Interviewer: The target is a DUF4412 domain-containing protein from Bacteroidales, possibly just one domain of it, and the binder is a 76-residue minibinder.

Target sequence: MKKLFLILMVLLSASGLYAVEKTDTLRFVYKLHGQTRKFRYVFEPQSDGGVTLHWGIERNLKWWSGTYAMSSTAMDSGDSLSLLMPEDGNHIKLEDNETFALISRNAYRNLKDSGVFRYDGVEYELLDKDSRCALGALLHARDEEGAEIWILDNAFCPLIWQMTGNPLEIDWKAEVF

Starting design: MDKKERIKKRLKFLIQFEYQDYKEELEEAGGSDDEEAKEALKEFIDAISSIRKLMKKYLPDNDDIFFEIVKEVVSS

Predicted complex (target, then binder):
Amino acid sequence: MKKLFLILMVLLSASGLYAVEKTDTLRFVYKLHGQTRKFRYVFEPQSDGGVTLHWGIERNLKWWSGTYAMSSTAMDSGDSLSLLMPEDGNHIKLEDNETFALISRNAYRNLKDSGVFRYDGVEYELLDKDSRCALGALLHARDEEGAEIWILDNAFCPLIWQMTGNPLEIDWKAEVF
Amino acid sequence: MDKKERIKKRLKFLIQFEYQDYKEELEEAGGSDDEEAKEALKEFIDAISSIRKLMKKYLPDNDDIFFEIVKEVVSS
Repeated sequence: MKKLFLILMVLLSASGLYAVEKTDTLRFVYKLHGQTRKFRYVFEPQSDGGVTLHWGIERNLKWWSGTYAMSSTAMDSGDSLSLLMPEDGNHIKLEDNETFALISRNAYRNLKDSGVFRYDGVEYELLDKDSRCALGALLHARDEEGAEIWILDNAFCPLIWQMTGNPLEIDWKAEVF
Repeated sequence: MDKKERIKKRLKFLIQFEYQDYKEELEEAGGSDDEEAKEALKEFIDAISSIRKLMKKYLPDNDDIFFEIVKEVVSS
């Protein structure tokens, strides 16, 4: 009884699932092609293993809002980033191979365990660099062409924090506000 | 996903990004005949031209793909 309870408490504590059904509101600014935008994200885990992202984006001093539903398949084994442009009032289920703003659980596990992951057909290798942000430690990886990506080291919300050197200069960096 | 498909996906995203900004400027300008609306259109055309120029670095000789995406975005 005590050992099972202690194991359960440790697992819940280590996993972070014990703390929150939803994330706190994540607020950040990013810059893309000379423009900046404020974002609000709340990630709501679903009982089937999916995640609903409640997103907000500020445009012209007005907050747009909507949801992207990521299926359990997308969250477990997705291998592509959605670039679906947020539209006010939209509630969209993303494709089963796509995630938005974060990488899949399998991709995160591969990055942690093997030092490599593949997303959008690009293979990234973990760099031996100590990187951090306002939310914690970052896993810093790079592809063969010099594109770089920083992933929040959090098994439950492996957020894409920053990208640089990407084709068409689609780069961004989050900053908490 | 191969490199060409990845570039097309990103190209569509950038064009949508600029078109969304243009639509918002039109709503504030009160109509297409307004001087602010004409200026917004010029800015959009300039942005699209810059994206096309950038695309040629990654997908040379693919103007047909570029214009298909612009048409898709504007008509959606």

How does the binder sit?

Designer: All structures and outcomes here are computed, with no binding measurements behind them. Helix 1 makes most of the contacts. In its middle, Phe13 and Phe17 lie against the target's Leu32 and Met85, and Leu14 against the target's His33, Leu168 and Ile170. Further along, Asp21 and Glu24 form salt bridges with the target's Arg59. From helix 2, Leu54 and Tyr58 rest on the target loop around Leu168. Each round is compared with the parent, meaning the best design so far.

Interviewer: What does Ile7Phe do in helix 1?

Designer: Predicted binding is reduced. Both side chains lie against the target's Pro167, and the binder's Glu24 adds a contact with the target's Asn60, so the contacts don't explain the loss. The starting design remains the parent.

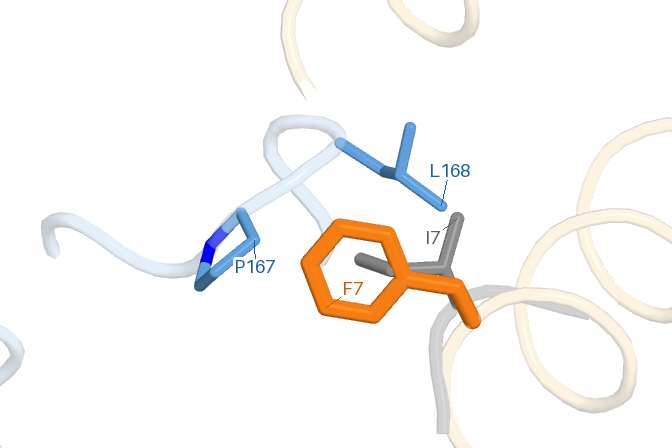
Ile7Phe near Pro167 and Leu168, with the old side chain gray, the new one orange and the target's residues blue. Only one of the repeated predictions is pictured each time, with dashes for its possible hydrogen bonds; the text goes by what most predictions agree on, which may be fewer bonds.

Interviewer: And Arg10Gln/Phe13Gln/Phe17Trp, along the same helix?

Designer: That gives a predicted gain, and the pose shifts. Arg10 lay against the target's Ile170, whereas Gln10 hydrogen-bonds to the target's Asp120 and Leu81 backbone. Gln13 trades much of phenylalanine's hydrophobic contact for a hydrogen bond to the target's Leu83 backbone. Trp17 keeps the target's Leu32 and Met85, reaches its Phe39, Ile57 and Pro86, and also bonds to that Leu83 backbone.

Glutamine amides suit exposed backbone, and tryptophan combines a broad ring with a hydrogen-bond donor. Those features plausibly help, but no single substitution can take the credit. All three carry forward.

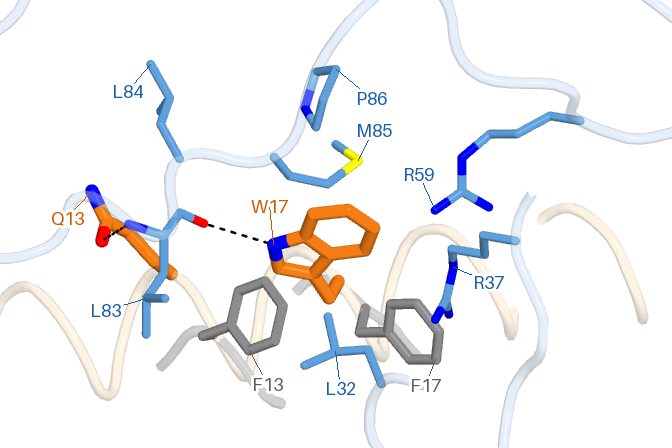
Phe17Trp and Phe13Gln with the target's Leu32, Leu83, Leu84, Met85 and Pro86.

Interviewer: What happens with Leu14Val?

Designer: Predicted affinity falls sharply. In the parent, Leu14 touches the target's His33, Leu83 and Ile170, while valine retains only Ile170. It is probably too short to span that patch, so leucine stays.

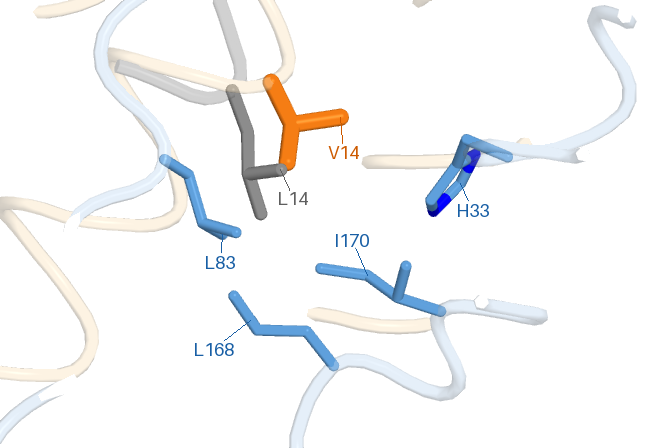
Leu14Val beside the target's His33, Leu83, Leu168 and Ile170.

Interviewer: How about Glu24Ser, further down helix 1?

Designer: A large predicted loss. Glu24 lies against the target's Arg59 and Asn60 and forms a salt bridge with the arginine. Serine is short and neutral, and the variant cannot be placed reliably on the target. Losing the charge pair is a likely cause, and the parent is kept.

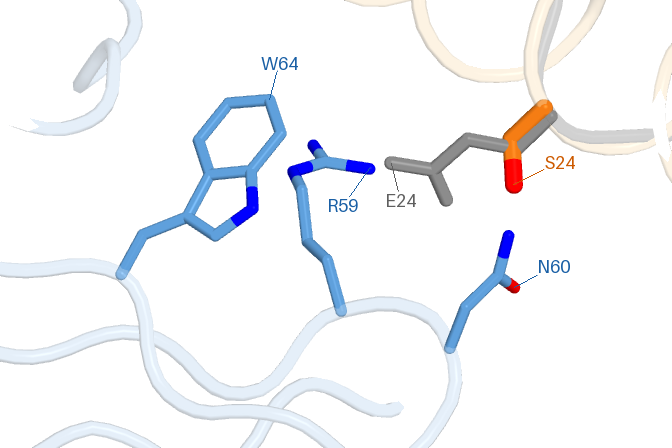
Glu24Ser, laid onto the parent's pose, near the target's Arg59, Asn60 and Trp64.

Interviewer: What comes of Trp17Ile/Glu18Ser/Asp21His?

Designer: Predicted binding is greatly reduced, with no dependable pose. In the parent, Trp17 fills the hydrophobic site around the target's Leu32 and Met85, Glu18 hydrogen-bonds to the target's His33, and Asp21 pairs with its Arg37 and Arg59. The variant removes the big ring and both negative charges together, so the blame can't be divided. None of it is retained.

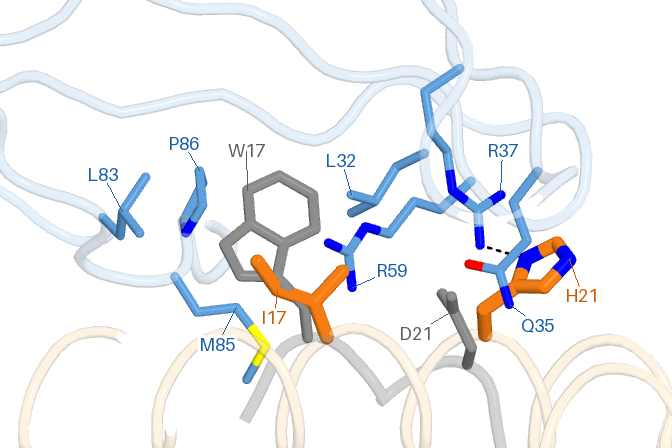
Trp17Ile and Asp21His with the target's Leu32, Arg37, Arg59 and Met85.

Interviewer: Back at position 14, what does Leu14Gln do?

Designer: It brings a steep predicted loss, and the binder's placement becomes uncertain. Glutamine has the length valine lacks, but it would put a polar amide where leucine meets the target's Leu83 and Ile170. I infer that the site needs both reach and hydrophobic character. Leucine is kept.

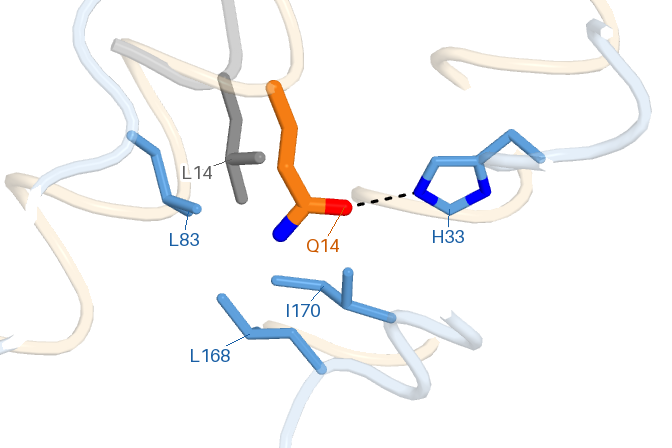
Leu14Gln among the target's His33, Leu83, Leu168 and Ile170.

Interviewer: And Gln20Glu?

Designer: Predicted affinity drops a long way. Gln20 rests against the target's Arg59, Trp64 and Met85, and with glutamate no trustworthy pose emerges. A nearby arginine might seem to invite an acid, but partly burying a charge against tryptophan and methionine may cost more than it returns. The neutral amide stays.

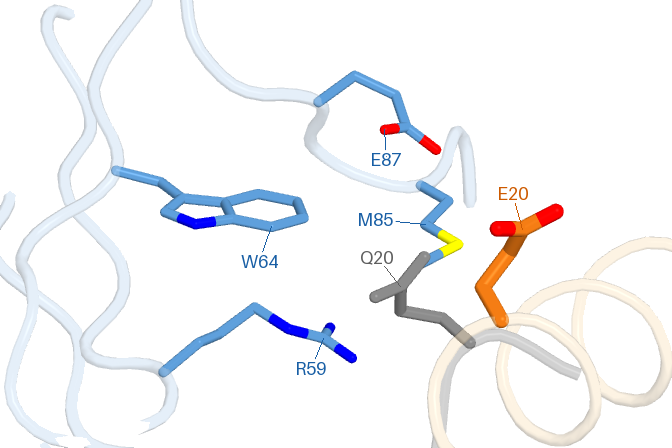
Gln20Glu near the target's Arg59, Trp64, Met85 and Glu87.

Interviewer: How does Glu24Thr fare?

Designer: Predicted binding is much reduced, again without a settled pose. Threonine is a little bulkier than serine, but it is equally unable to replace the salt bridge to the target's Arg59. A hydroxyl seems no substitute for a carboxylate here, and the parent stands.

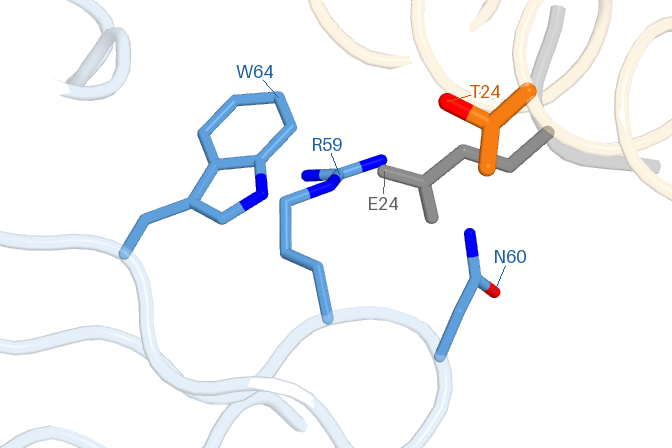
Glu24Thr beside the target's Arg59, Asn60 and Trp64.

Interviewer: What about Glu24Asp?

Designer: Predicted affinity rises. Aspartate keeps the salt bridge and the packing with the target's Arg59, and a backbone hydrogen bond replaces glutamate's packing against the target's Asn60. Taken with serine and threonine, this suggests that the charge is what the position needs, and that the shorter acid fits better. Asp24 joins the parent.

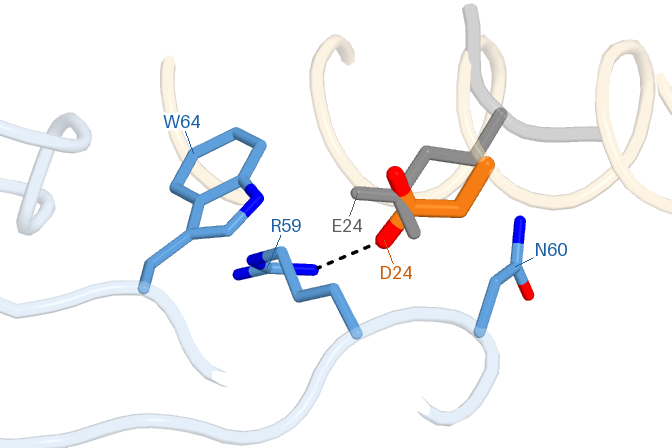
Glu24Asp with the target's Arg59, Asn60 and Trp64.

Interviewer: One helical turn along, what does Glu28Arg do?

Designer: Predicted binding is improved. In the parent, Glu28 only grazes the target's Asn60, whereas arginine both lies against it and hydrogen-bonds to it. The long side chain and its donor groups probably suit that asparagine better. Arg28 is carried forward.

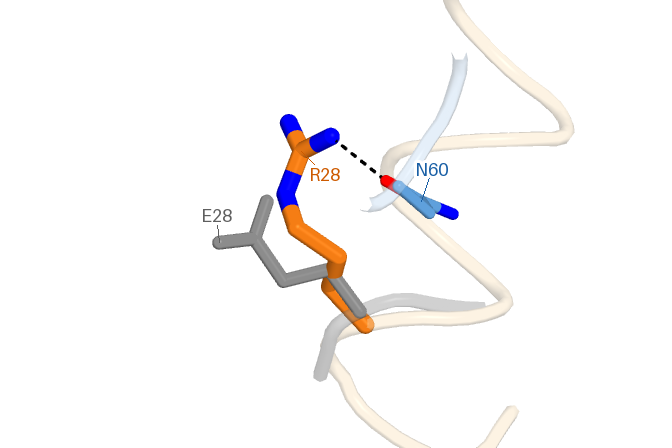
Glu28Arg next to the target's Asn60.

Interviewer: What is the effect of Lys3Asp/Leu11Met/Lys71Ala?

Designer: Predicted binding is essentially unchanged. Lys3 has no consistent target contact in the parent, and aspartate just brushes the target's Arg118. Met11 lies on the target's Leu168 as leucine did, and position 71, in helix 3, makes no steady contact either way. The binder's Arg6 also picks up the target's Ser80, but the interface is much the same, and the parent is retained.

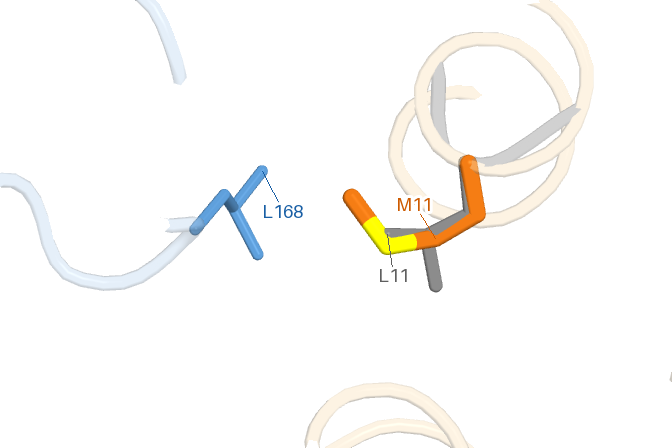
Leu11Met beside the target's Leu168.

Interviewer: How does Ile7Phe behave in the present parent?

Designer: It gives a predicted loss here too. Ile7 now scarcely reaches the target's Leu168, while phenylalanine packs against both that residue and Pro167. The binder's Leu14 gains Leu168 as well, but its Tyr58 loses a hydrogen bond to the Pro167 backbone. The ring may sit awkwardly against this loop, though that lost bond doesn't account for the earlier result. Ile7 stays.

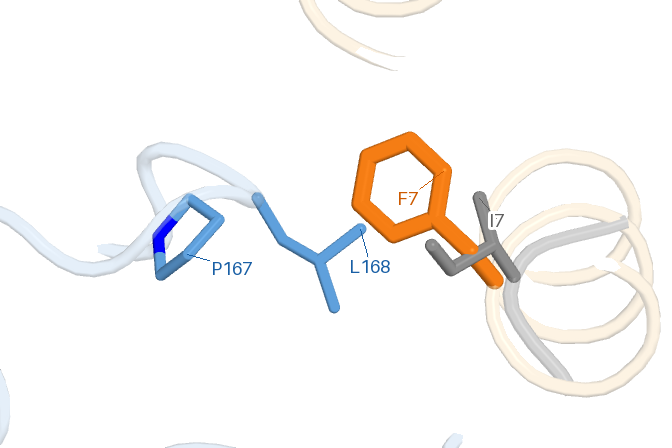
Ile7Phe with the target's Pro167 and Leu168.

Interviewer: What about Leu14Met/Leu54Tyr/Tyr58His, which spans helices 1 and 2?

Designer: Predicted affinity falls heavily. Met14 keeps the target's Leu83 and Ile170 but exchanges His33 for Leu168. Tyr54 meets the target's Pro167 and Leu168, where leucine met Leu168 and Glu169. His58 loses tyrosine's hydrogen bond to the Pro167 backbone and hardly touches that residue. The binder's Leu11 and Trp17 also lose the target's Leu168 and Arg37, respectively. The fit around the loop appears disturbed, but no substitution is isolated, and all are dropped.

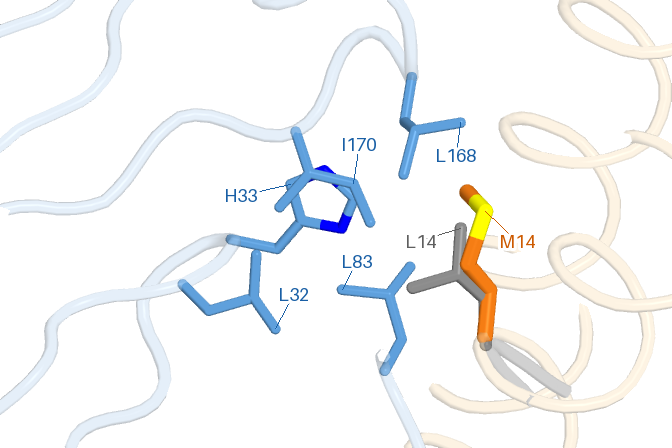
Leu14Met among the target's Leu32, His33, Leu83, Leu168 and Ile170.

Interviewer: And Trp17Tyr on its own?

Designer: The predicted loss is large, and the pose can no longer be trusted. Trp17 contacts the target's Leu32, Arg37, Phe39, Ile57, Met85 and Pro86, and hydrogen-bonds to its Leu83 backbone. Tyrosine is also aromatic and can donate a hydrogen bond, but its ring is smaller and its donor lies elsewhere. Tryptophan's particular shape seems to matter, so it remains.

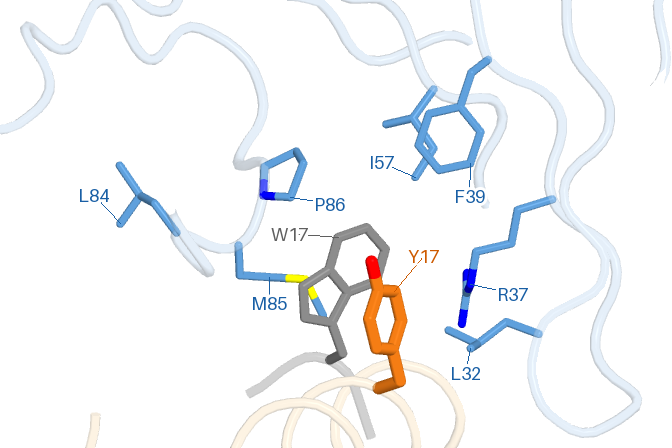
Trp17Tyr with the target's Leu32, Arg37, Phe39, Ile57, Met85 and Pro86.

Interviewer: What does Arg6Tyr/Gln13Glu/Gln16Val do?

Designer: Predicted binding is strongly reduced, with no reliable placement. In the parent, Arg6 hydrogen-bonds to the target's Asp120 backbone, Gln13 bonds to its Leu83 backbone, and Gln16 only skims its Met85. Glutamate cannot donate a hydrogen bond as glutamine does, and tyrosine removes a positive charge beside an aspartate. Either could matter, and valine may contribute too. The parent stays as it is.

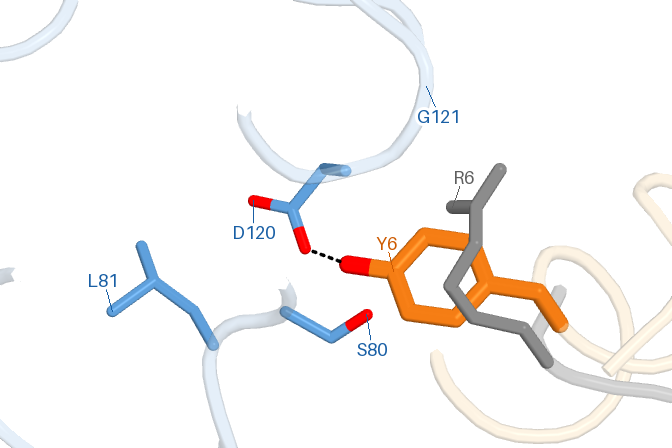
Arg6Tyr near the target's Ser80, Leu81, Asp120 and Gly121.

Interviewer: And Lys9Arg/Leu14Val/Glu27Gln?

Designer: Predicted affinity falls steeply. Arg9 preserves lysine's salt bridge with the target's Glu98, and Gln27 preserves glutamate's hydrogen bond to the target's Asn60. Val14 again keeps only the target's Ile170, and the binder's Leu11 loses the target's Leu168. Valine is the likely cause, since it produced a large predicted loss alone. These substitutions are left out.

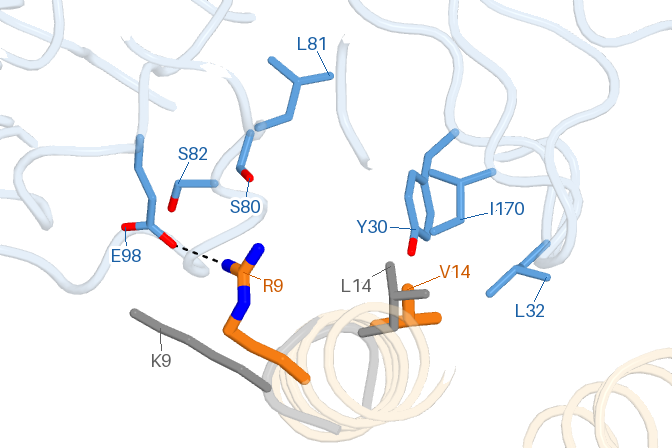
Leu14Val and Lys9Arg with the target's Leu32, Leu81, Glu98 and Ile170.

Interviewer: Which design comes out best overall?

Designer: The one carrying Arg10Gln/Phe13Gln/Phe17Trp/Glu24Asp/Glu28Arg. It shows a large predicted gain over the start, and its interface is modelled with confidence.

Final design: MDKKERIKKQLKQLIQWEYQDYKDELERAGGSDDEEAKEALKEFIDAISSIRKLMKKYLPDNDDIFFEIVKEVVSS

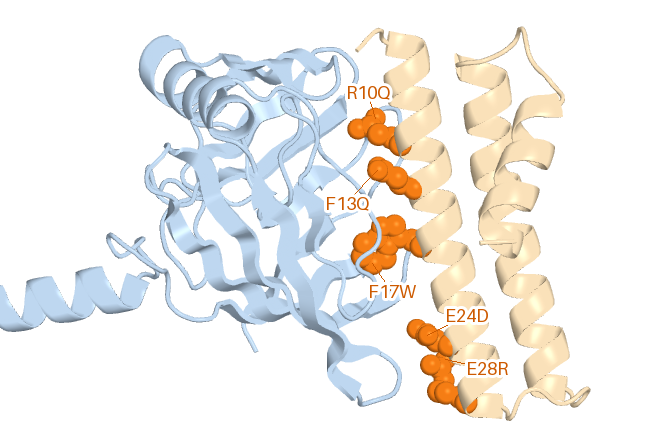
The whole final complex, with the target pale blue, the binder pale orange and the side chains that differ from the start as orange spheres.

Interviewer: So what does this target want from a binder?

Designer: The predictions favor a helix with a hydrophobic center: tryptophan at 17, in the site around the target's Leu32, Phe39 and Met85, and leucine at 14, spanning its His33, Leu83 and Ile170. Beside these, glutamines at 10 and 13 bond to the target's backbone at Leu81 and Leu83, though their benefit is only seen together with Trp17.

Toward the target's Arg59 and Asn60, the predictions favor neutral glutamine at 20, an acid at 24, preferably aspartate, and arginine at 28. The binder's Asp21, Arg6, Leu54 and Tyr58 provide supporting contacts, but none is tested alone. They argue against phenylalanine at 7, a shorter or polar residue at 14, tyrosine at 17, glutamate at 20 and a small neutral side chain at 24.